User: The target is L-dopachrome isomerase from Pythium oligandrum.

Target sequence: MPYIKVATNLRRASFDADSVLKAFSKSLSDTFDRPEAAVMVQLEFGQDLILSGSTESCACAIMFCSHALSSTCKINTQRNPKTYAALSATMFEQFKIPANRVFLNLDDINENNWDFDGKPVGV

Starting minibinder: SQEEEDEEELAYLVEVYAEWAEFYGRAKDRGAPPEEIRRHEREGTRASRRLMAHIRRMRRRRRN

Co-folded model of the target and the binder:
Amino acid sequence: MPYIKVATNLRRASFDADSVLKAFSKSLSDTFDRPEAAVMVQLEFGQDLILSGSTESCACAIMFCSHALSSTCKINTQRNPKTYAALSATMFEQFKIPANRVFLNLDDINENNWDFDGKPVGV
Amino acid sequence: SQEEEDEEELAYLVEVYAEWAEFYGRAKDRGAPPEEIRRHEREGTRASRRLMAHIRRMRRRRRN
Repeated sequence: MPYIKVATNLRRASFDADSVLKAFSKSLSDTFDRPEAAVMVQLEFGQDLILSGSTESCACAIMFCSHALSSTCKINTQRNPKTYAALSATMFEQFKIPANRVFLNLDDINENNWDFDGKPVGV
Repeated sequence: SQEEEDEEELAYLVEVYAEWAEFYGRAKDRGAPPEEIRRHEREGTRASRRLMAHIRRMRRRRRN
């Protein structure tokens, strides 16, 4: 179950948040080869952010996933660059923020430590 | 194999995207003229679309 928390200092009023949410949901579904029913996107505009000493437009995201979800979506040294490229591409498509103004983290959660539909993800 | 070809193409498209992203970031950092920034953005849209379309193709092939 992919879950992403996206924060940006861009203003909410400049975007259609529903469209941005849907774009990230579809991108995660494609990138991790999981049905959209298993995807959550959290989106925060107008956040106080500084990156590399600059408050110019930037974003960060924490992507939570379990390496056991599928062989094609594993969190590891070989797969992570491809995942980061896909997420960066989605950030650019939606926000026009260059990759050097985006900070991404991929957090591998034990599948038994989170829950969906009243069941542990790993069950 | 089709799987090997798909992974090689994915690696290539990731490299193309990463190279573009580096040039775009440098152009933004130095305050490049708006016309140059727009050119980079068009190139990035193409690179991004190629990458994501290939990911979707690989996904569809795995389902068959």

Expert: Every structure and effect described here is computed rather than measured, with designs judged at their predicted interface.

User: What does Y24V/M52I do to the starting binder?

Expert: It is predicted to destabilize the complex greatly. Y24, in binder helix 1, lies against target F92 and P98 and hydrogen-bonds to the K96 backbone; M52, in helix 2, touches target S27 and A86. The shorter, branched replacements probably cannot reach as far, though the candidate has no reliable pose to confirm this.

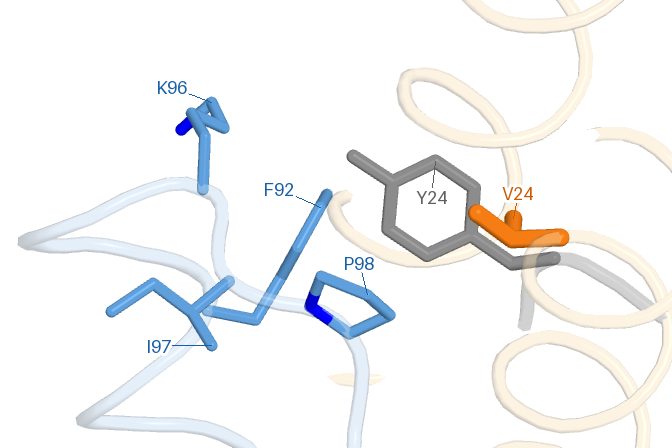
Y24V overlaid on the incumbent's pose near target F92, K96 and P98, with old side chains gray, new ones orange and target residues blue. In every panel, a dashed line is a polar contact in that particular model; the text goes by what most predictions agree on, which may be fewer bonds.

User: And G25E/E36V/R56E?

Expert: The calculation strongly disfavors it. Binder G25 and E36 make little or no contact, but R56 in helix 2 forms a salt bridge with target D30. Glutamate would likely repel that aspartate, although this candidate's placement is uncertain.

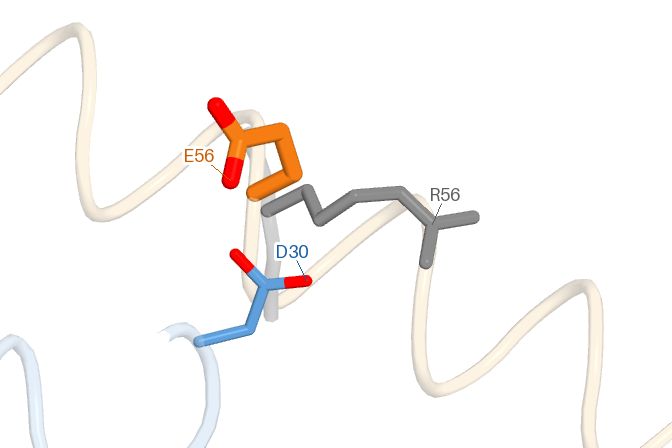
R56E overlaid on the incumbent's pose beside target D30.

User: How does D6E/K28I/D29A fare?

Expert: The predicted effect is negative. In helix 1, position 6 stays off the target and I28 keeps the contact with target P98, but alanine cannot make D29's hydrogen bond to target N100. Binder R62 also loses its salt bridge to target D33, so the cause is unclear.

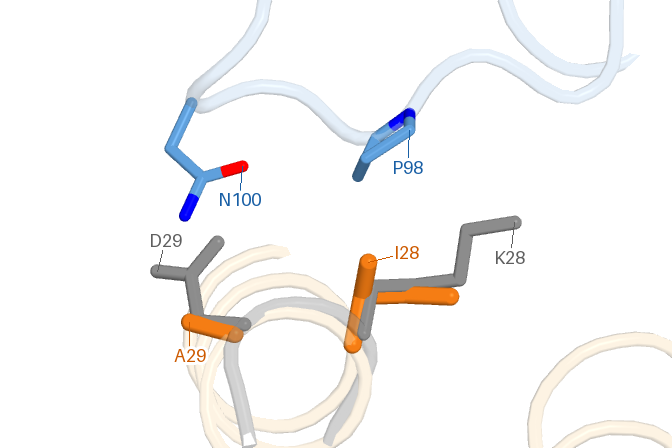
K28I and D29A near target P98 and N100.

User: What about V14Y/L51E/R63N?

Expert: It is predicted to impair binding severely. Binder V14 and L51, on different helices, both meet target A85, and V14 also touches K82; R63 only grazes target D33. No dependable pose emerges, but a bulky ring and a charge plausibly fit this nonpolar contact poorly.

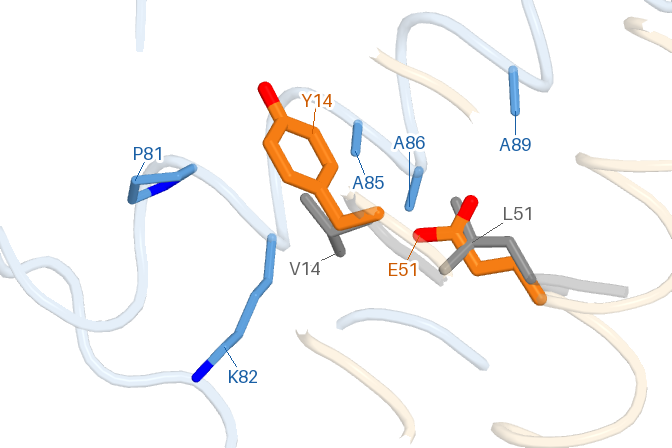
V14Y and L51E overlaid on the incumbent's pose near target K82, A85 and A86.

User: What happens with E41Y/R56H/R62M?

Expert: The predicted effect is strongly negative. In helix 2, Y41 keeps target F92 and adds contacts with K96 and the E93 backbone. However, H56 offers target D30 a hydrogen bond in place of a salt bridge, and M62 leaves target D33. The lost charge pairing may outweigh the gains.

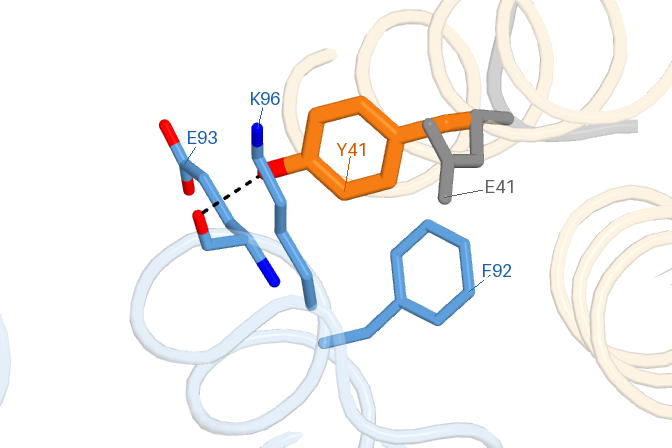
E41Y beside target F92, E93 and K96.

User: And K28I/R49F?

Expert: It is disfavored by the calculation. Binder I28 now only brushes target P98, and F49 loses arginine's faint contact with target E93. Binder E7's salt bridge to target K82 also disappears. Neither hydrophobic replacement finds a surface to cover.

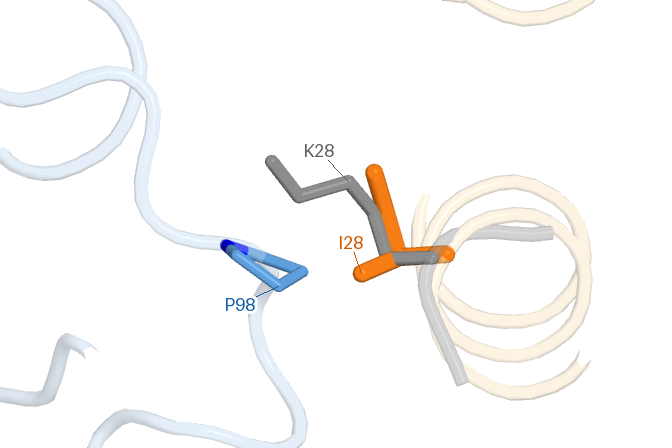
K28I beside target P98.

User: What does A11D/S48A do?

Expert: It is predicted to stabilize the complex and becomes the incumbent. In helix 1, A11 has no steady partner, whereas D11 takes over the salt bridge to target K82 from binder E7. In helix 2, A48 gives up serine's hydrogen bond to target E93 but nestles against A89 and E93. Either replacement could supply the gain.

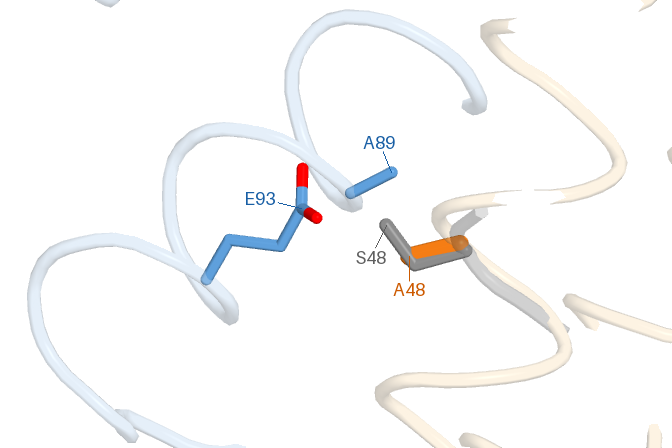
S48A against target A89 and E93.

User: How does Y17M/R59K compare with that?

Expert: It is predicted to destabilize the complex markedly. Binder M17 still covers target S88 and A89, but lacks tyrosine's hydroxyl for bonding to the S88 backbone. Late in helix 2, K59 keeps arginine's salt bridge to target D30, losing the one to D33 and hydrogen bonds to S29 and the R34 backbone. Either loss could matter.

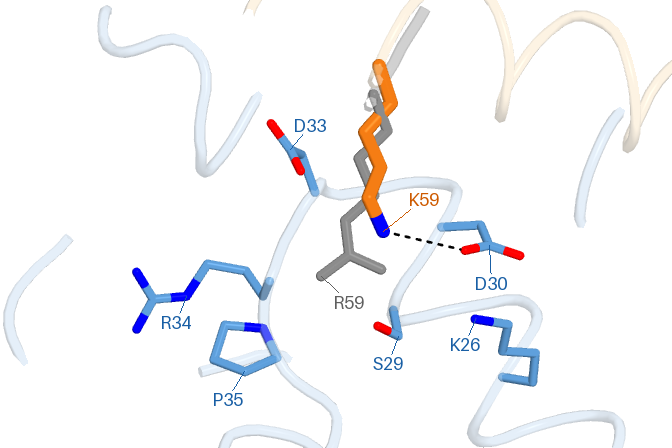
R59K near target S29, D30, D33 and R34.

User: And E41N/R56Y/R59Q?

Expert: The calculation disfavors it heavily. Binder N41 trades target F92 for a hydrogen bond to K96. Y56 and Q59 merely touch target D30 and D33, where the arginines form salt bridges. Removing both charges from this acidic patch may be costly.

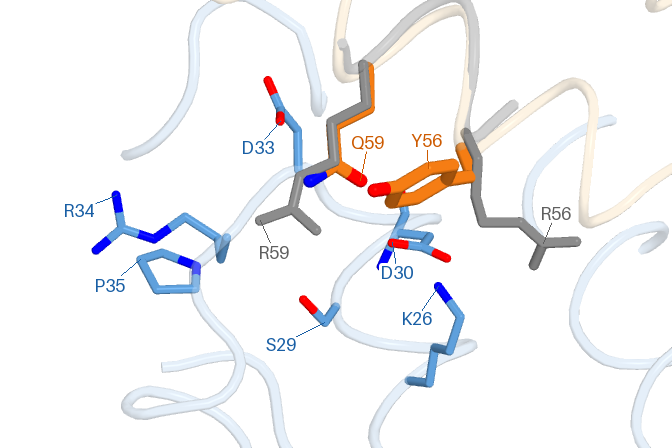
R59Q and R56Y near target D30 and D33.

User: What about V14Q/D29Q?

Expert: The predicted effect is negative. Binder Q14 keeps target K82 and A85 and reaches P81, while Q29 loses the hydrogen bond to target N100. A polar amide may suit the surface around target A85 less well than valine does.

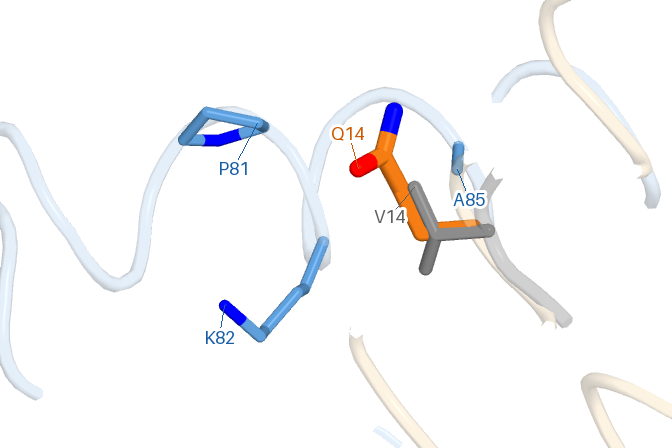
V14Q beside target P81, K82 and A85.

User: How does D11N/G25D/E41N fare?

Expert: It is predicted to impair binding. Binder D25 gains backbone hydrogen bonds to target A99 and N100, which glycine hardly reaches. But N11 reduces the salt bridge with target K82 to a hydrogen bond, and the shorter N41 draws away from target F92, possibly outweighing that gain.

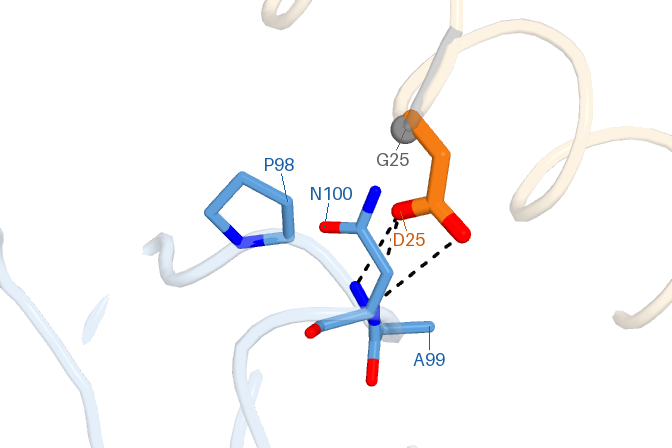
G25D beside target P98, A99 and N100.

User: And E7M/K28L/M52L?

Expert: The calculation disfavors it. Binder M7 exchanges a salt bridge to target R79 for contact with K82, and L28 stays on target P98. L52 keeps target A86 but shifts from S27 to A89, suggesting that methionine's reach is useful. Binder Y24 also loses its hydrogen bond.

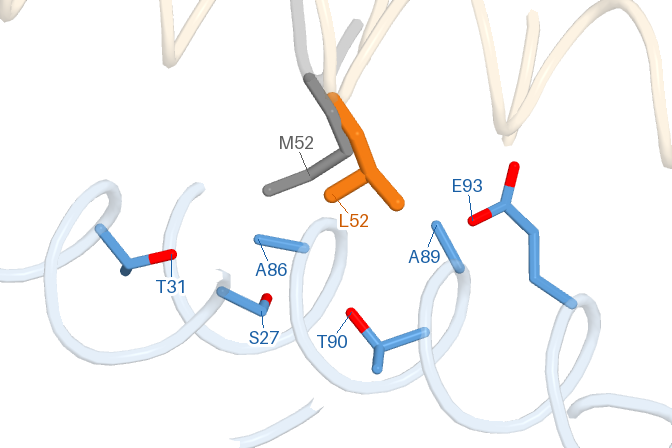
M52L among target S27, A86 and A89.

User: What happens with L10W/W20F/I55R?

Expert: The predicted effect is large and negative. In helix 1, W10 extends from target K82 to R79, while the smaller F20 loses target F92. In helix 2, R55 adds hydrogen bonds to the target's D30 and T31 backbone but brings positive charge near R79, a possible repulsion that isoleucine avoids.

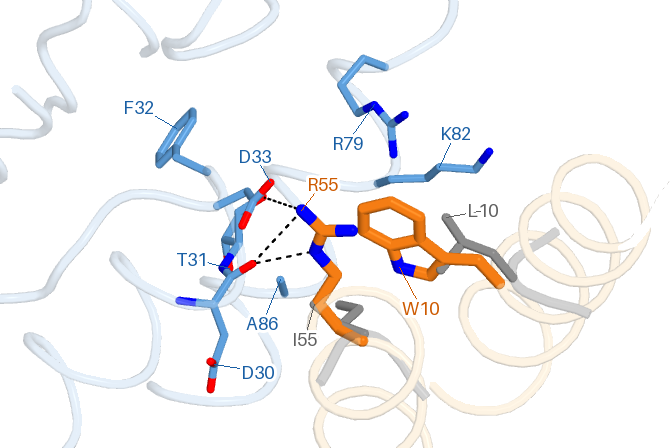
I55R and L10W near target D30, T31, R79 and K82.

User: What about W20K/D29Q?

Expert: The predicted effect is neutral, and the incumbent stays. Binder K20 leaves target F92 and Q29 loses the bond to target N100, but binder Y17 now meets F92, perhaps compensating. W20 and D29 thus look dispensable, which points to V14Q as the likelier liability in V14Q/D29Q.

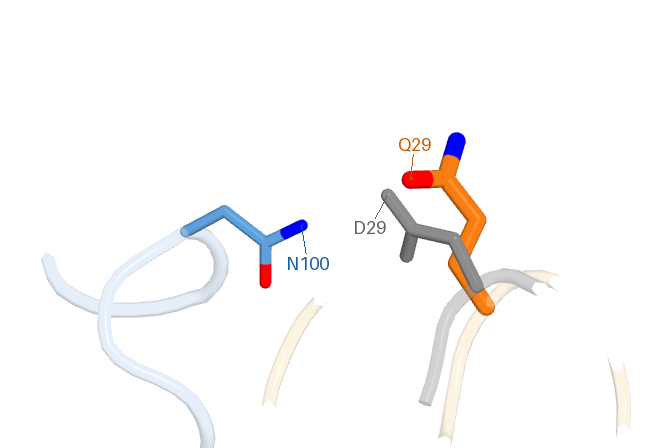
D29Q beside target N100.

User: And L10N/A21V?

Expert: It is strongly disfavored by the calculation. Binder N10 still touches target K82, though with less nonpolar surface than leucine, and V21 presses on target A99, which alanine only skims. Binder Y24 and D29 lose their hydrogen bonds and K28 leaves target P98, so valine may be crowding this loop.

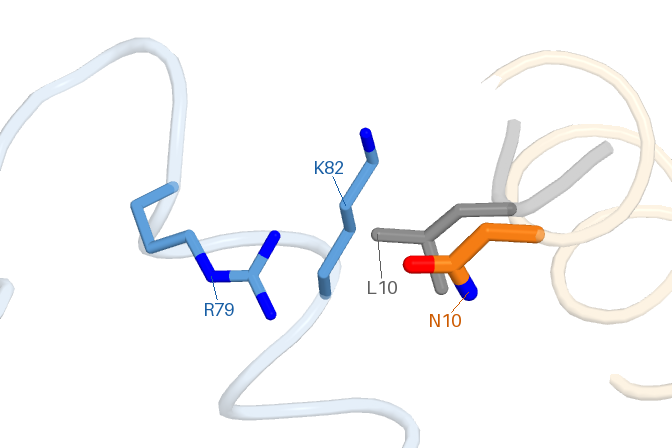
L10N near target R79 and K82.

User: How does A21S/K28R/R59N fare?

Expert: It is predicted to improve binding and becomes the incumbent. Binder S21 touches target F92 and hydrogen-bonds to the A99 backbone, while R28 moves from target P98 to bond with the K96 backbone. N59 surrenders its salt bridges, but bonds to the target's D30 backbone and no longer puts positive charge near K26. Binder Y17 replaces W20 on target F92. These backbone bonds may explain the gain, though no replacement is isolated.

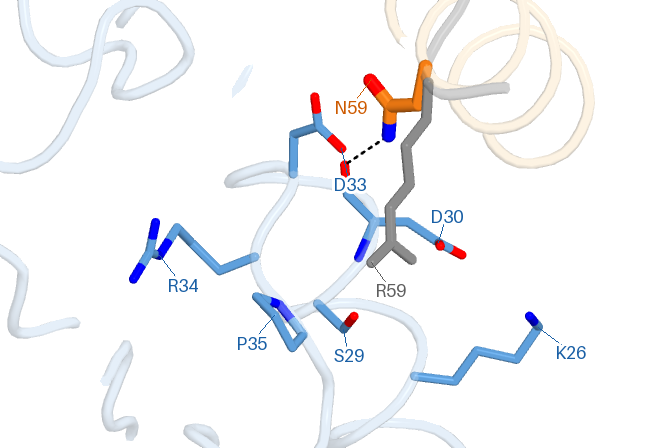
R59N near target K26, D30 and D33.

User: What does S21A/R28I/N59G do?

Expert: It is predicted to destabilize the complex. None of these side chains can hydrogen-bond, so the links to the target backbone at A99, K96 and D30 vanish. Binder I28 rests on target P98 instead, apparently too little compensation.

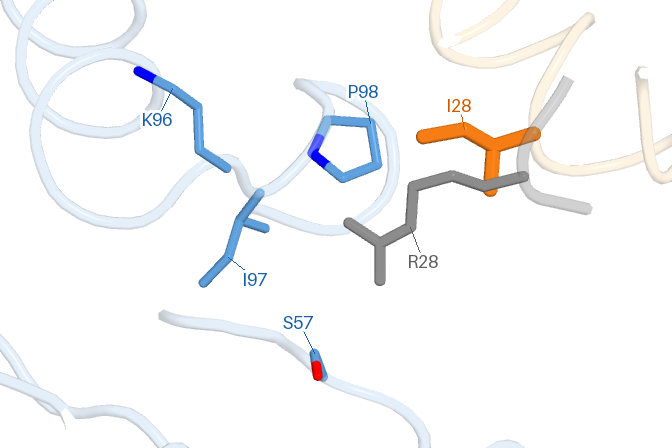
R28I beside target K96 and P98.

User: And D11A/H40L/N59R?

Expert: The predicted effect is negative. Binder R59 recovers its salt bridges to target D30 and D33, but A11 loses target K82, and L40 in helix 2 drops histidine's slight contact with target F92. The acid at binder position 11 may matter more than arginine at 59.

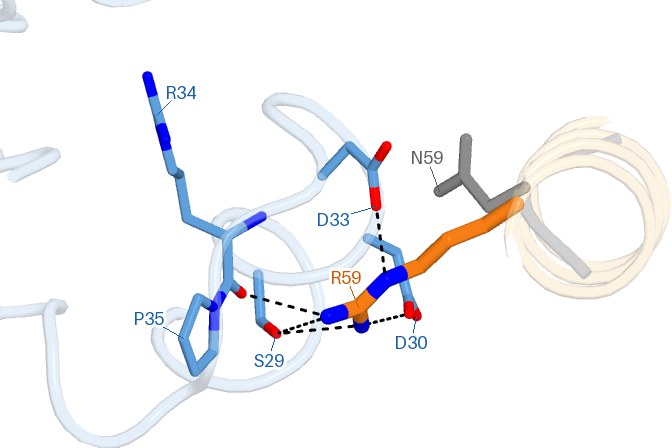
N59R near target S29, D30, D33 and R34.

User: What about D11H/T45A?

Expert: It is predicted to impair binding substantially. Binder H11 cannot keep the salt bridge to target K82, and A45 in helix 2 loses a marginal contact with target K96. Binder Y17 and S21 also leave target F92. This again suggests D11 matters, but the contacts do not explain so large a drop.

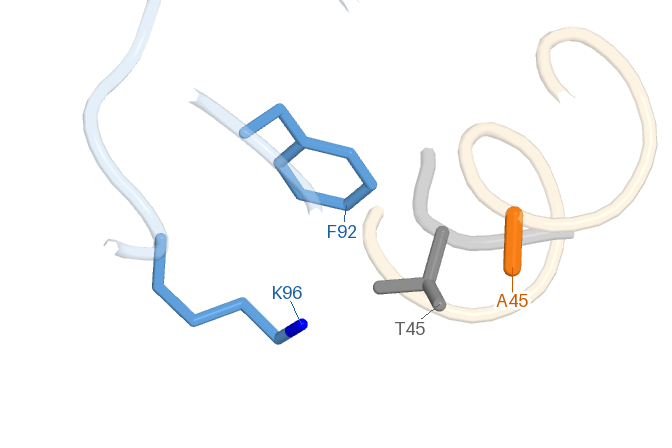
T45A near target F92 and K96.

User: Which design comes out best overall?

Expert: The incumbent carrying A11D/A21S/K28R/S48A/R59N, which the calculation strongly favors over the start, with a confidently predicted interface.

Final sequence: SQEEEDEEELDYLVEVYAEWSEFYGRARDRGAPPEEIRRHEREGTRAARRLMAHIRRMNRRRRN

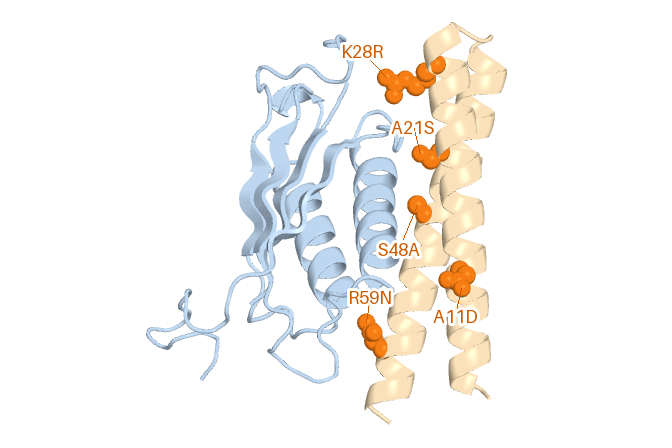
The final complex, with the target pale blue, the binder pale orange and side chains that differ from the start as orange spheres.

User: What does this target want from a binder?

Expert: On binder helix 1, the predictions favor an acid at 11 and leucine at 10 against target K82, and a compact nonpolar residue at 14 against target A85. Tyrosines at 17 and 24 cover target F92 while hydrogen-bonding to S88 and the K96 backbone. A small serine at 21 and a long arginine at 28 bond to the backbone of the target's K96 to N100 loop.

On helix 2, they favor alanine at 48 against target A89, leucine at 51 against A85, methionine at 52 spanning S27 and A86, and isoleucine at 55 beside D30. Arginine at 56 pairs with target D30, while binder position 59 can be a neutral asparagine.

The predictions argue against removing the charge at binder 11 or 56, bulky or polar residues at 14, hydrophobic ones at 28, and positive charge at 55 near target R79. Binder positions 20 and 29 appear more forgiving. Because every candidate combines replacements, each of these preferences remains an inference.